Engineer: The target is a KTSC domain-containing protein from Sphingosinithalassobacter, possibly just one domain of it: MGRLKMPLSLSDIRNVTFYKRIDPQAELLCCEVEMRGRRYFFHERSQIWSRLIRQLETLPGFRRDWRALLAKARGAGRRMVAFERSA

The starting binder is a nanobody of 119 residues: QVQLVESGGGLVQAGGSLRLSCAASGITSSIDYMGWYRQAPGKERELVAGIFSEDGTTYYADSVKGRFTISRDNAKNTVYLQMNSLKPEDTAVYYCAARLSSDPYYFYWGQGTQVTVSS

Backbone model:
């Protein structure tokens, strides 16, 4: 996983996708961030989760209602793209 | 109606400084975030610096860290951007953005102020 003490380079972020994963006992809210051709994975129990989300929410075009949209998603591997950089 | 008005832009030589201000008016609930964004010709709008009202947490783009400082007036809905050691690549239209606690899904945007840095 990428280091989260260092600020993310927001200008390099290409895609931010939220999803829920089943762990043995509960659903786990997760985030995939694509930057510089690599994918970085985070989950809500990480100590940096809140700081990560606050930083991502500053991206122009980021869907700040992503929690509500993800809650409405149906089907296996429920996913919601909250940010995608155009070309 | 919520309005954001930026001021302080202009033409400056490389290595110089500018201070931008953004005053919010028409506010119907508290502002929980204010930020500065910029857009150069042919590029996407990008975050420069942001500040959260709850705890004063700030964020900066890597390209401006150590050179720019965002601050907020204690009693007012006004945010500032102190820009030092300016470079030609800082040339852009600078926009102020605000998020109201009553409207957590939307940014309100100013009309922008031009900053031009000559070499």

Where do they meet?

Analyst: The site centres on the target's helical residues Arg51, Arg54, Gln55, Glu57 and Thr58, with Leu10 and the loop residues Pro7, Pro60, Arg64 and Arg85 around them. The binder uses all three CDRs and part of its framework. Numbering is sequential along each chain, not an antibody scheme. Every structure and binding effect here is computed, not measured.

Engineer: Each mutant is compared with the best design so far, the reference. The binder's Pro104, in CDR3, only grazes the target's Arg64. Is P104F likely to strengthen binding?

Analyst: No, it probably weakens it. The mutant has no reliable pose on the target. So little contact is at stake that proline's rigid backbone may matter more, by shaping the loop.

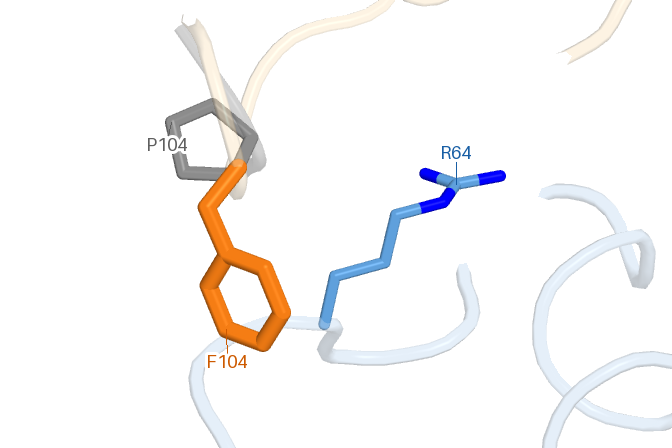
P104F near the target's Arg64, with the old side chain gray, the new one orange and target residues blue. Throughout, dashed lines are the polar contacts of just the one model drawn; the description keeps to bonds found in a majority of the models.

Engineer: In the binder's CDR2, Phe52 rests against the target's Arg54, and Tyr59 against Arg51, Arg54 and Gln55. What would you expect from F52L/Y59F?

Analyst: Expect weaker binding, likely, with no dependable placement. Leucine removes a flat ring that can lie along an arginine, and phenylalanine drops tyrosine's hydroxyl. Either could be responsible.

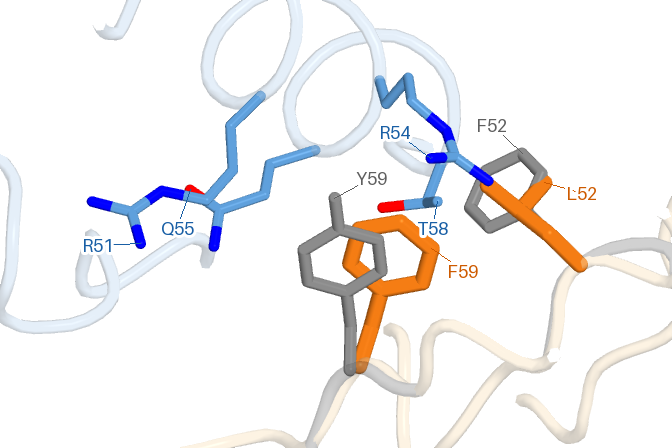
F52L/Y59F overlaid on the reference pose, with the target's Arg51, Arg54, Gln55 and Thr58.

Engineer: Is the binder improved by Y59V, which takes away the ring lying on those three target residues?

Analyst: It appears not; predicted binding hardly changes. Valine keeps only the Gln55 contact. The binder's Asp62 gains a hydrogen bond to the target's Ser9, while its Glu44 loses a salt bridge to Arg85 and its Leu47 leaves Leu10. These shifts may offset each other, and the ring seems dispensable. The reference stays.

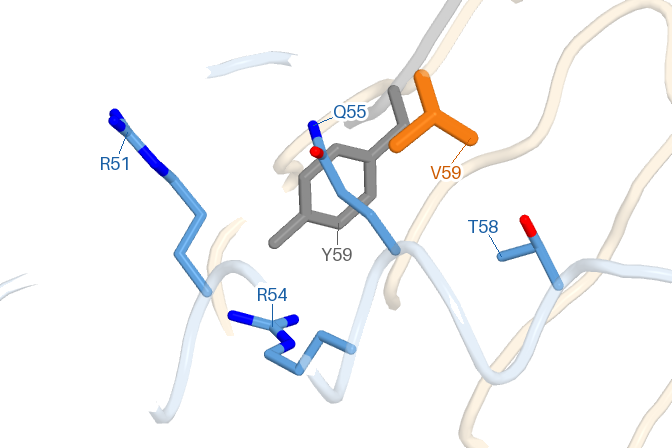
Y59V beside the target's Arg51, Arg54, Gln55 and Thr58.

Engineer: The binder's Tyr105, in CDR3, leans on the target's Arg64 and Asp65, and its backbone hydrogen-bonds to Arg64. Is Y59T/Y105D, which also replaces Tyr59 on the helix, likely to strengthen binding?

Analyst: No, it probably weakens it, and no convincing complex emerges. Aspartate might suit Arg64, but it gives up a broad ring and could repel Asp65. Threonine is also more polar than the tolerated valine, so the cause is unresolved.

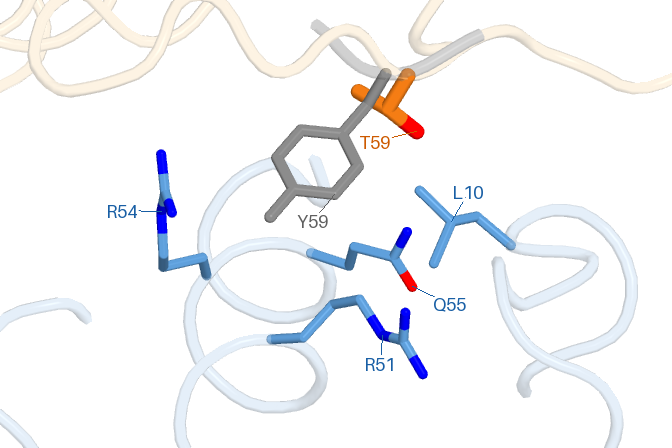
Y59T, from Y59T/Y105D, with the target's Leu10, Arg51, Arg54 and Gln55.

Engineer: What would you expect from F52H/Y105T, changing the binder's rings on the target's Arg54 and on Arg64 and Asp65?

Analyst: Likely weaker binding, without a trustworthy pose. Histidine is smaller and more polar than phenylalanine, and threonine covers far less surface than tyrosine. Packing could suffer at either position.

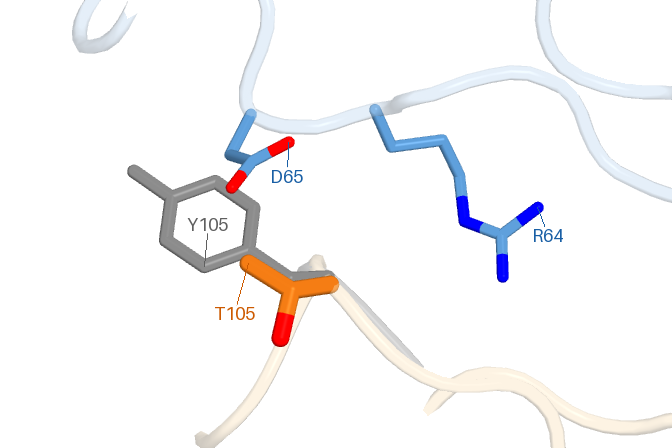
Y105T, from F52H/Y105T, overlaid on the reference pose by the target's Arg64 and Asp65.

Engineer: The binder's Phe107, also in CDR3, sits against the target's Arg64. Is F107M an improvement?

Analyst: It appears not; predicted binding worsens and the placement becomes uncertain. In this reference, a flexible methionine may support the arginine less well than a rigid ring.

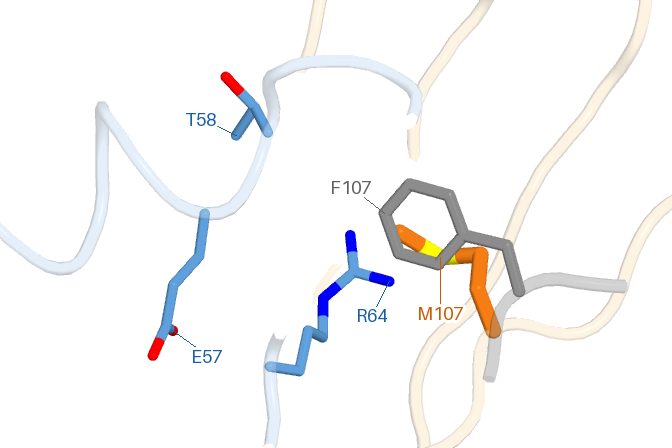
F107M with the target's Glu57, Thr58 and Arg64.

Engineer: The binder's Thr57, in CDR2, just brushes the target's Arg54. Its Arg99, in CDR3, forms a salt bridge with the target's Glu57 but lies near the like-charged Arg64. Is T57R/R99K likely to strengthen binding?

Analyst: No, it probably weakens it, leaving no settled pose. Lysine preserves the charge at 99, whereas the new arginine adds positive charge by the target's Arg54. Repulsion is plausible, though the pair doesn't isolate it.

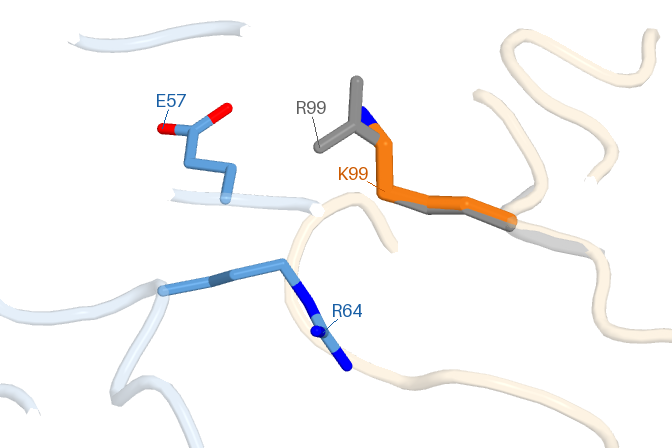
R99K, from T57R/R99K, overlaid on the reference pose with the target's Glu57 and Arg64.

Engineer: What would you expect from T57Q, at that same light contact with the target's Arg54?

Analyst: Expect roughly unchanged binding. Glutamine also only skims Arg54, and the binder's Leu47 loses contact with the target's Leu10. Extra length without charge seems to add little, so Thr57 stays.

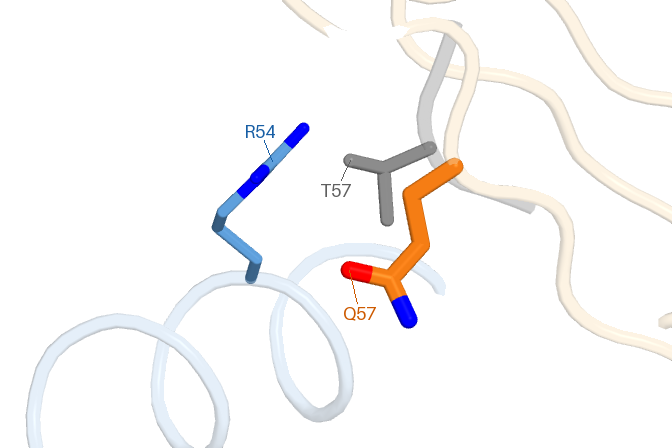
T57Q beside the target's Arg54.

Engineer: Is the binder improved by R99Q/F107I, which changes the partner of the target's Glu57 and a ring on its Arg64?

Analyst: It appears not; binding is predicted to worsen, with no credible pose. Glutamine cannot form a salt bridge, and branched isoleucine offers no flat face to the arginine. I can't separate their effects.

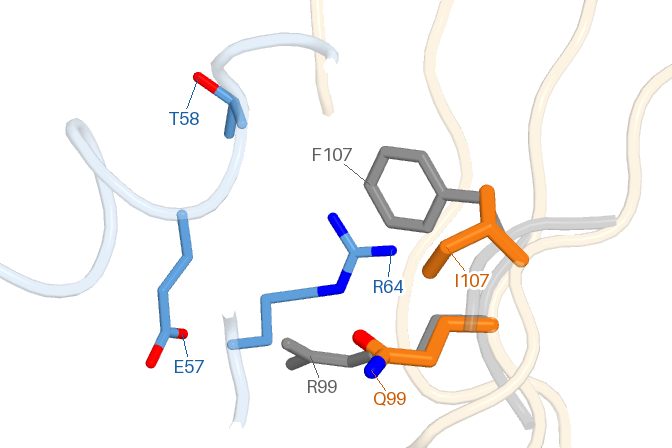
R99Q/F107I overlaid on the reference pose, with the target's Glu57, Thr58 and Arg64.

Engineer: Back at the binder's Pro104, on the fringe of the target's Arg64, is P104W likely to strengthen binding?

Analyst: No, it probably weakens it, and the binder cannot be placed with confidence. Both aromatic replacements fare poorly, suggesting that the loop needs proline's constraint or has no room for bulk.

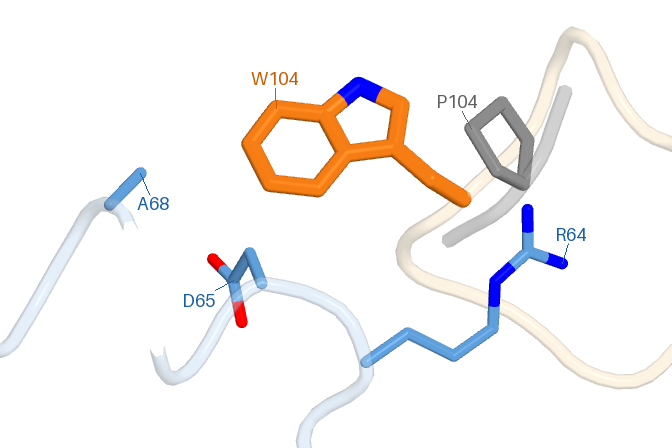
P104W near the target's Arg64, Asp65 and Ala68.

Engineer: The binder's Tyr33, in CDR1, lies on the target's Thr58, and Tyr59 still covers Arg51, Arg54 and Gln55. What would you expect from Y33F/Y59M?

Analyst: Expect stronger binding, probably, and this becomes the reference. Phe33 keeps the Thr58 contact. Met59 leaves the arginines and lies against the target's Leu10 and Gln55. The binder's Glu44 gains a hydrogen bond to the backbone of the target's Ser86, and its Asp62 gains one to Ser9. Methionine may reach a hydrophobic spot that valine is too short for, but Phe33 could contribute too.

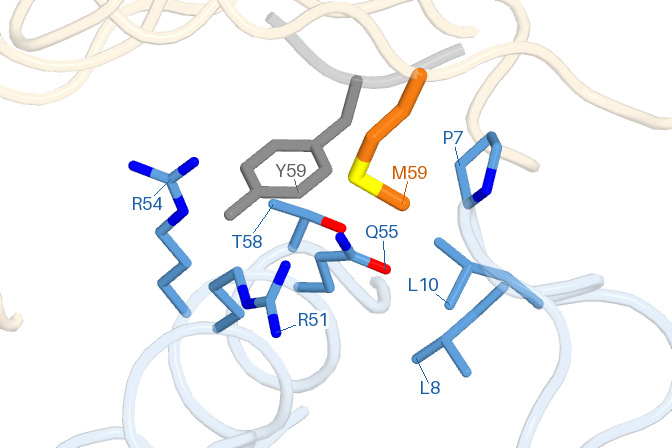
Y59M, from Y33F/Y59M, with target residues including Leu10, Arg51, Arg54 and Gln55.

Engineer: The binder's new Phe33 touches the target's Thr58, and its Asp55, in CDR2, makes a salt bridge with Arg54. Is F33L/D55L an improvement?

Analyst: It appears not; predicted binding is far worse, with no reliable pose. Leu55 puts a hydrocarbon where the arginine has an acidic partner, and Leu33 may cover Thr58 less well. Either loss could matter.

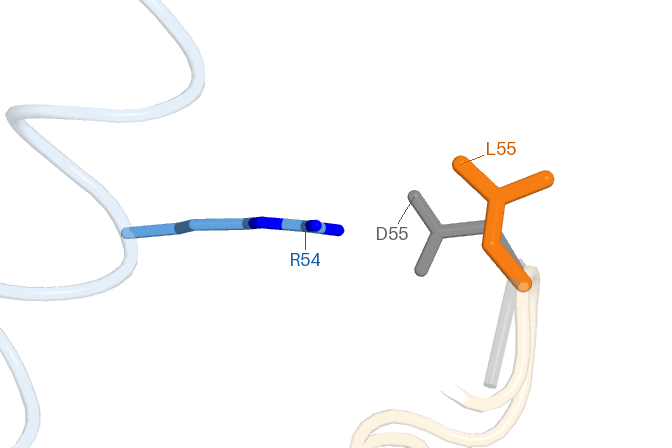
D55L, from F33L/D55L, overlaid on the reference pose by the target's Arg54.

Engineer: The binder's Phe52 now touches both Arg54 and Thr58 of the target, and Phe107 remains on Arg64. Is F52V/F107W likely to strengthen binding?

Analyst: No, it probably weakens it greatly, and the pose is in doubt. Valine could leave a gap against the helix, while tryptophan could crowd the CDR3 contact.

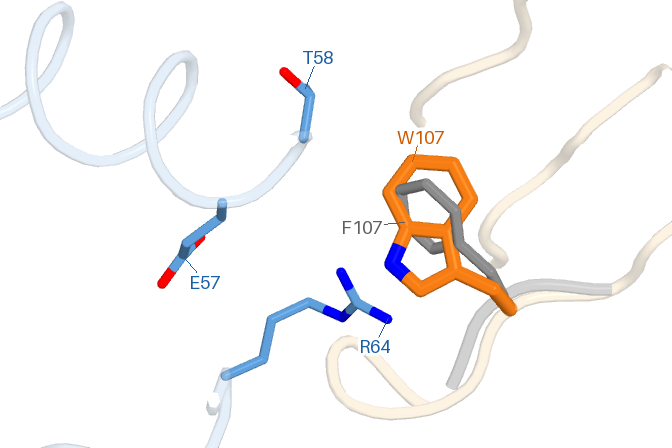
F107W, from F52V/F107W, overlaid on the reference pose with the target's Glu57, Thr58 and Arg64.

Engineer: What would you expect from F52E alone, replacing that ring on the target's Arg54 and Thr58?

Analyst: Expect much weaker binding, likely, with no dependable placement. An acid near an arginine sounds attractive, but this position seems to need nonpolar packing. Burying a carboxylate may cost more than charge pairing returns.

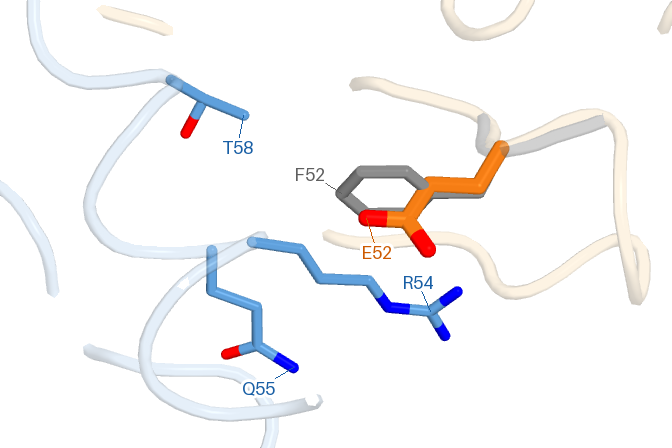
F52E overlaid on the reference pose, with the target's Arg54, Gln55 and Thr58.

Engineer: The binder's Arg99 still forms its salt bridge with the target's Glu57. Is the binder improved by R99K alone?

Analyst: It appears so, by prediction, and Lys99 joins the reference. Yet the lysine holds no consistent contact with the target, so the contacts don't explain the gain. The result does make T57R the likelier problem in T57R/R99K, although the reference differs.

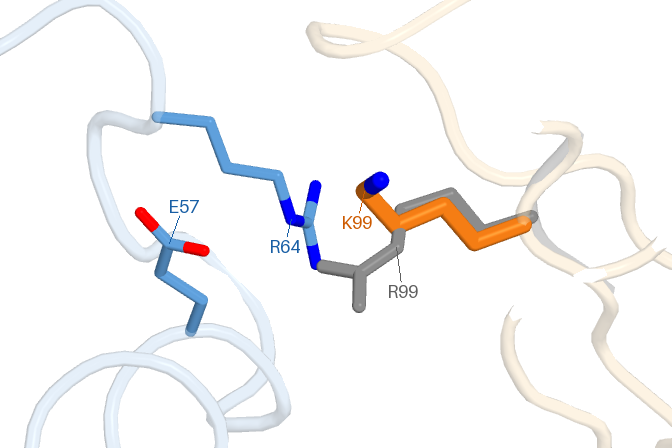
R99K with the target's Glu57 and Arg64.

Engineer: In this reference, the binder's Phe52 spans the target's Arg54, Gln55 and Thr58. Is F52L alone likely to strengthen binding?

Analyst: No, it probably weakens it greatly, and no convincing complex emerges. Leucine is hydrophobic too, so the size and flat shape of the ring seem to matter. That fits the poor predictions for every mutant that replaces Phe52.

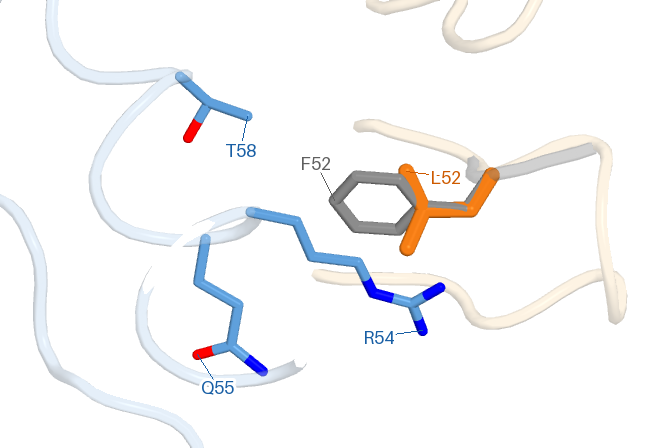
F52L overlaid on the reference pose, with the target's Arg54, Gln55 and Thr58.

Engineer: The binder's Thr57 now hydrogen-bonds to the target's Arg54, and Phe107 touches Thr58 and Arg64. What would you expect from T57E/F107M?

Analyst: Expect much stronger binding, probably, and both replacements are kept. The binder's Glu57 forms salt bridges with the target's Arg51 and Arg54 and a hydrogen bond to Gln55. Met107 retains only the Arg64 contact. Charge pairing is a plausible driver, since glutamine at 57 is neutral and the arginine mutant fares worse. F107M alone is unfavorable in the starting design, but neither replacement is isolated in this reference.

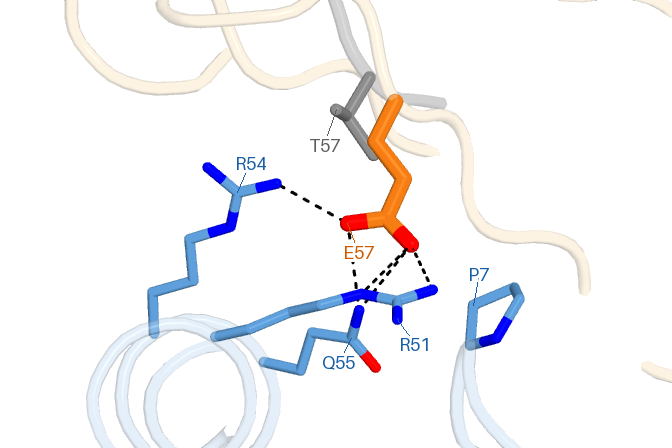
T57E, from T57E/F107M, with the target's Pro7, Arg51, Arg54 and Gln55.

Engineer: Which design comes out best overall?

Analyst: The one carrying Y33F/T57E/Y59M/R99K/F107M, with a confidently modelled interface and predicted binding far better than the start: QVQLVESGGGLVQAGGSLRLSCAASGITSSIDFMGWYRQAPGKERELVAGIFSEDGETMYADSVKGRFTISRDNAKNTVYLQMNSLKPEDTAVYYCAAKLSSDPYYMYWGQGTQVTVSS

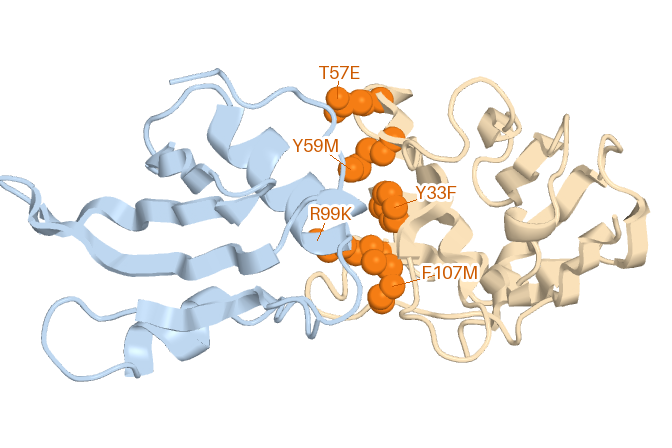
The whole final complex, with the target pale blue, the binder pale orange and the side chains that differ from the start as orange spheres.

Engineer: So what does this target want from a binder?

Analyst: The predictions favor acidic side chains around an aromatic core. In CDR2, the binder's Glu54, Asp55 and Glu57 all pair with the target's Arg54, and that Glu57 also reaches Arg51. Phe52 lies across the target's Arg54, Gln55 and Thr58, with Phe33 also on Thr58. At 59, a flexible hydrophobic methionine reaches the target's Leu8 and Leu10.

In CDR3, they favor lysine at 99, which does form a salt bridge with the target's Glu57 in the final model. Position 107 holds a nonpolar side chain against the target's Arg64, though methionine's value seems to depend on context. The framework contributes too: the binder's Tyr37 hydrogen-bonds to the backbone of the target's Thr58, Glu44 pairs with Arg85, Leu47 touches Leu10 and Asp62 hydrogen-bonds to Ser9.

They argue most clearly against replacing the binder's Phe52 or putting a large ring at Pro104. Less certainly, because the evidence comes from paired replacements, they disfavor positive charge at the binder's position 57 and the loss of its Asp55 or Tyr105.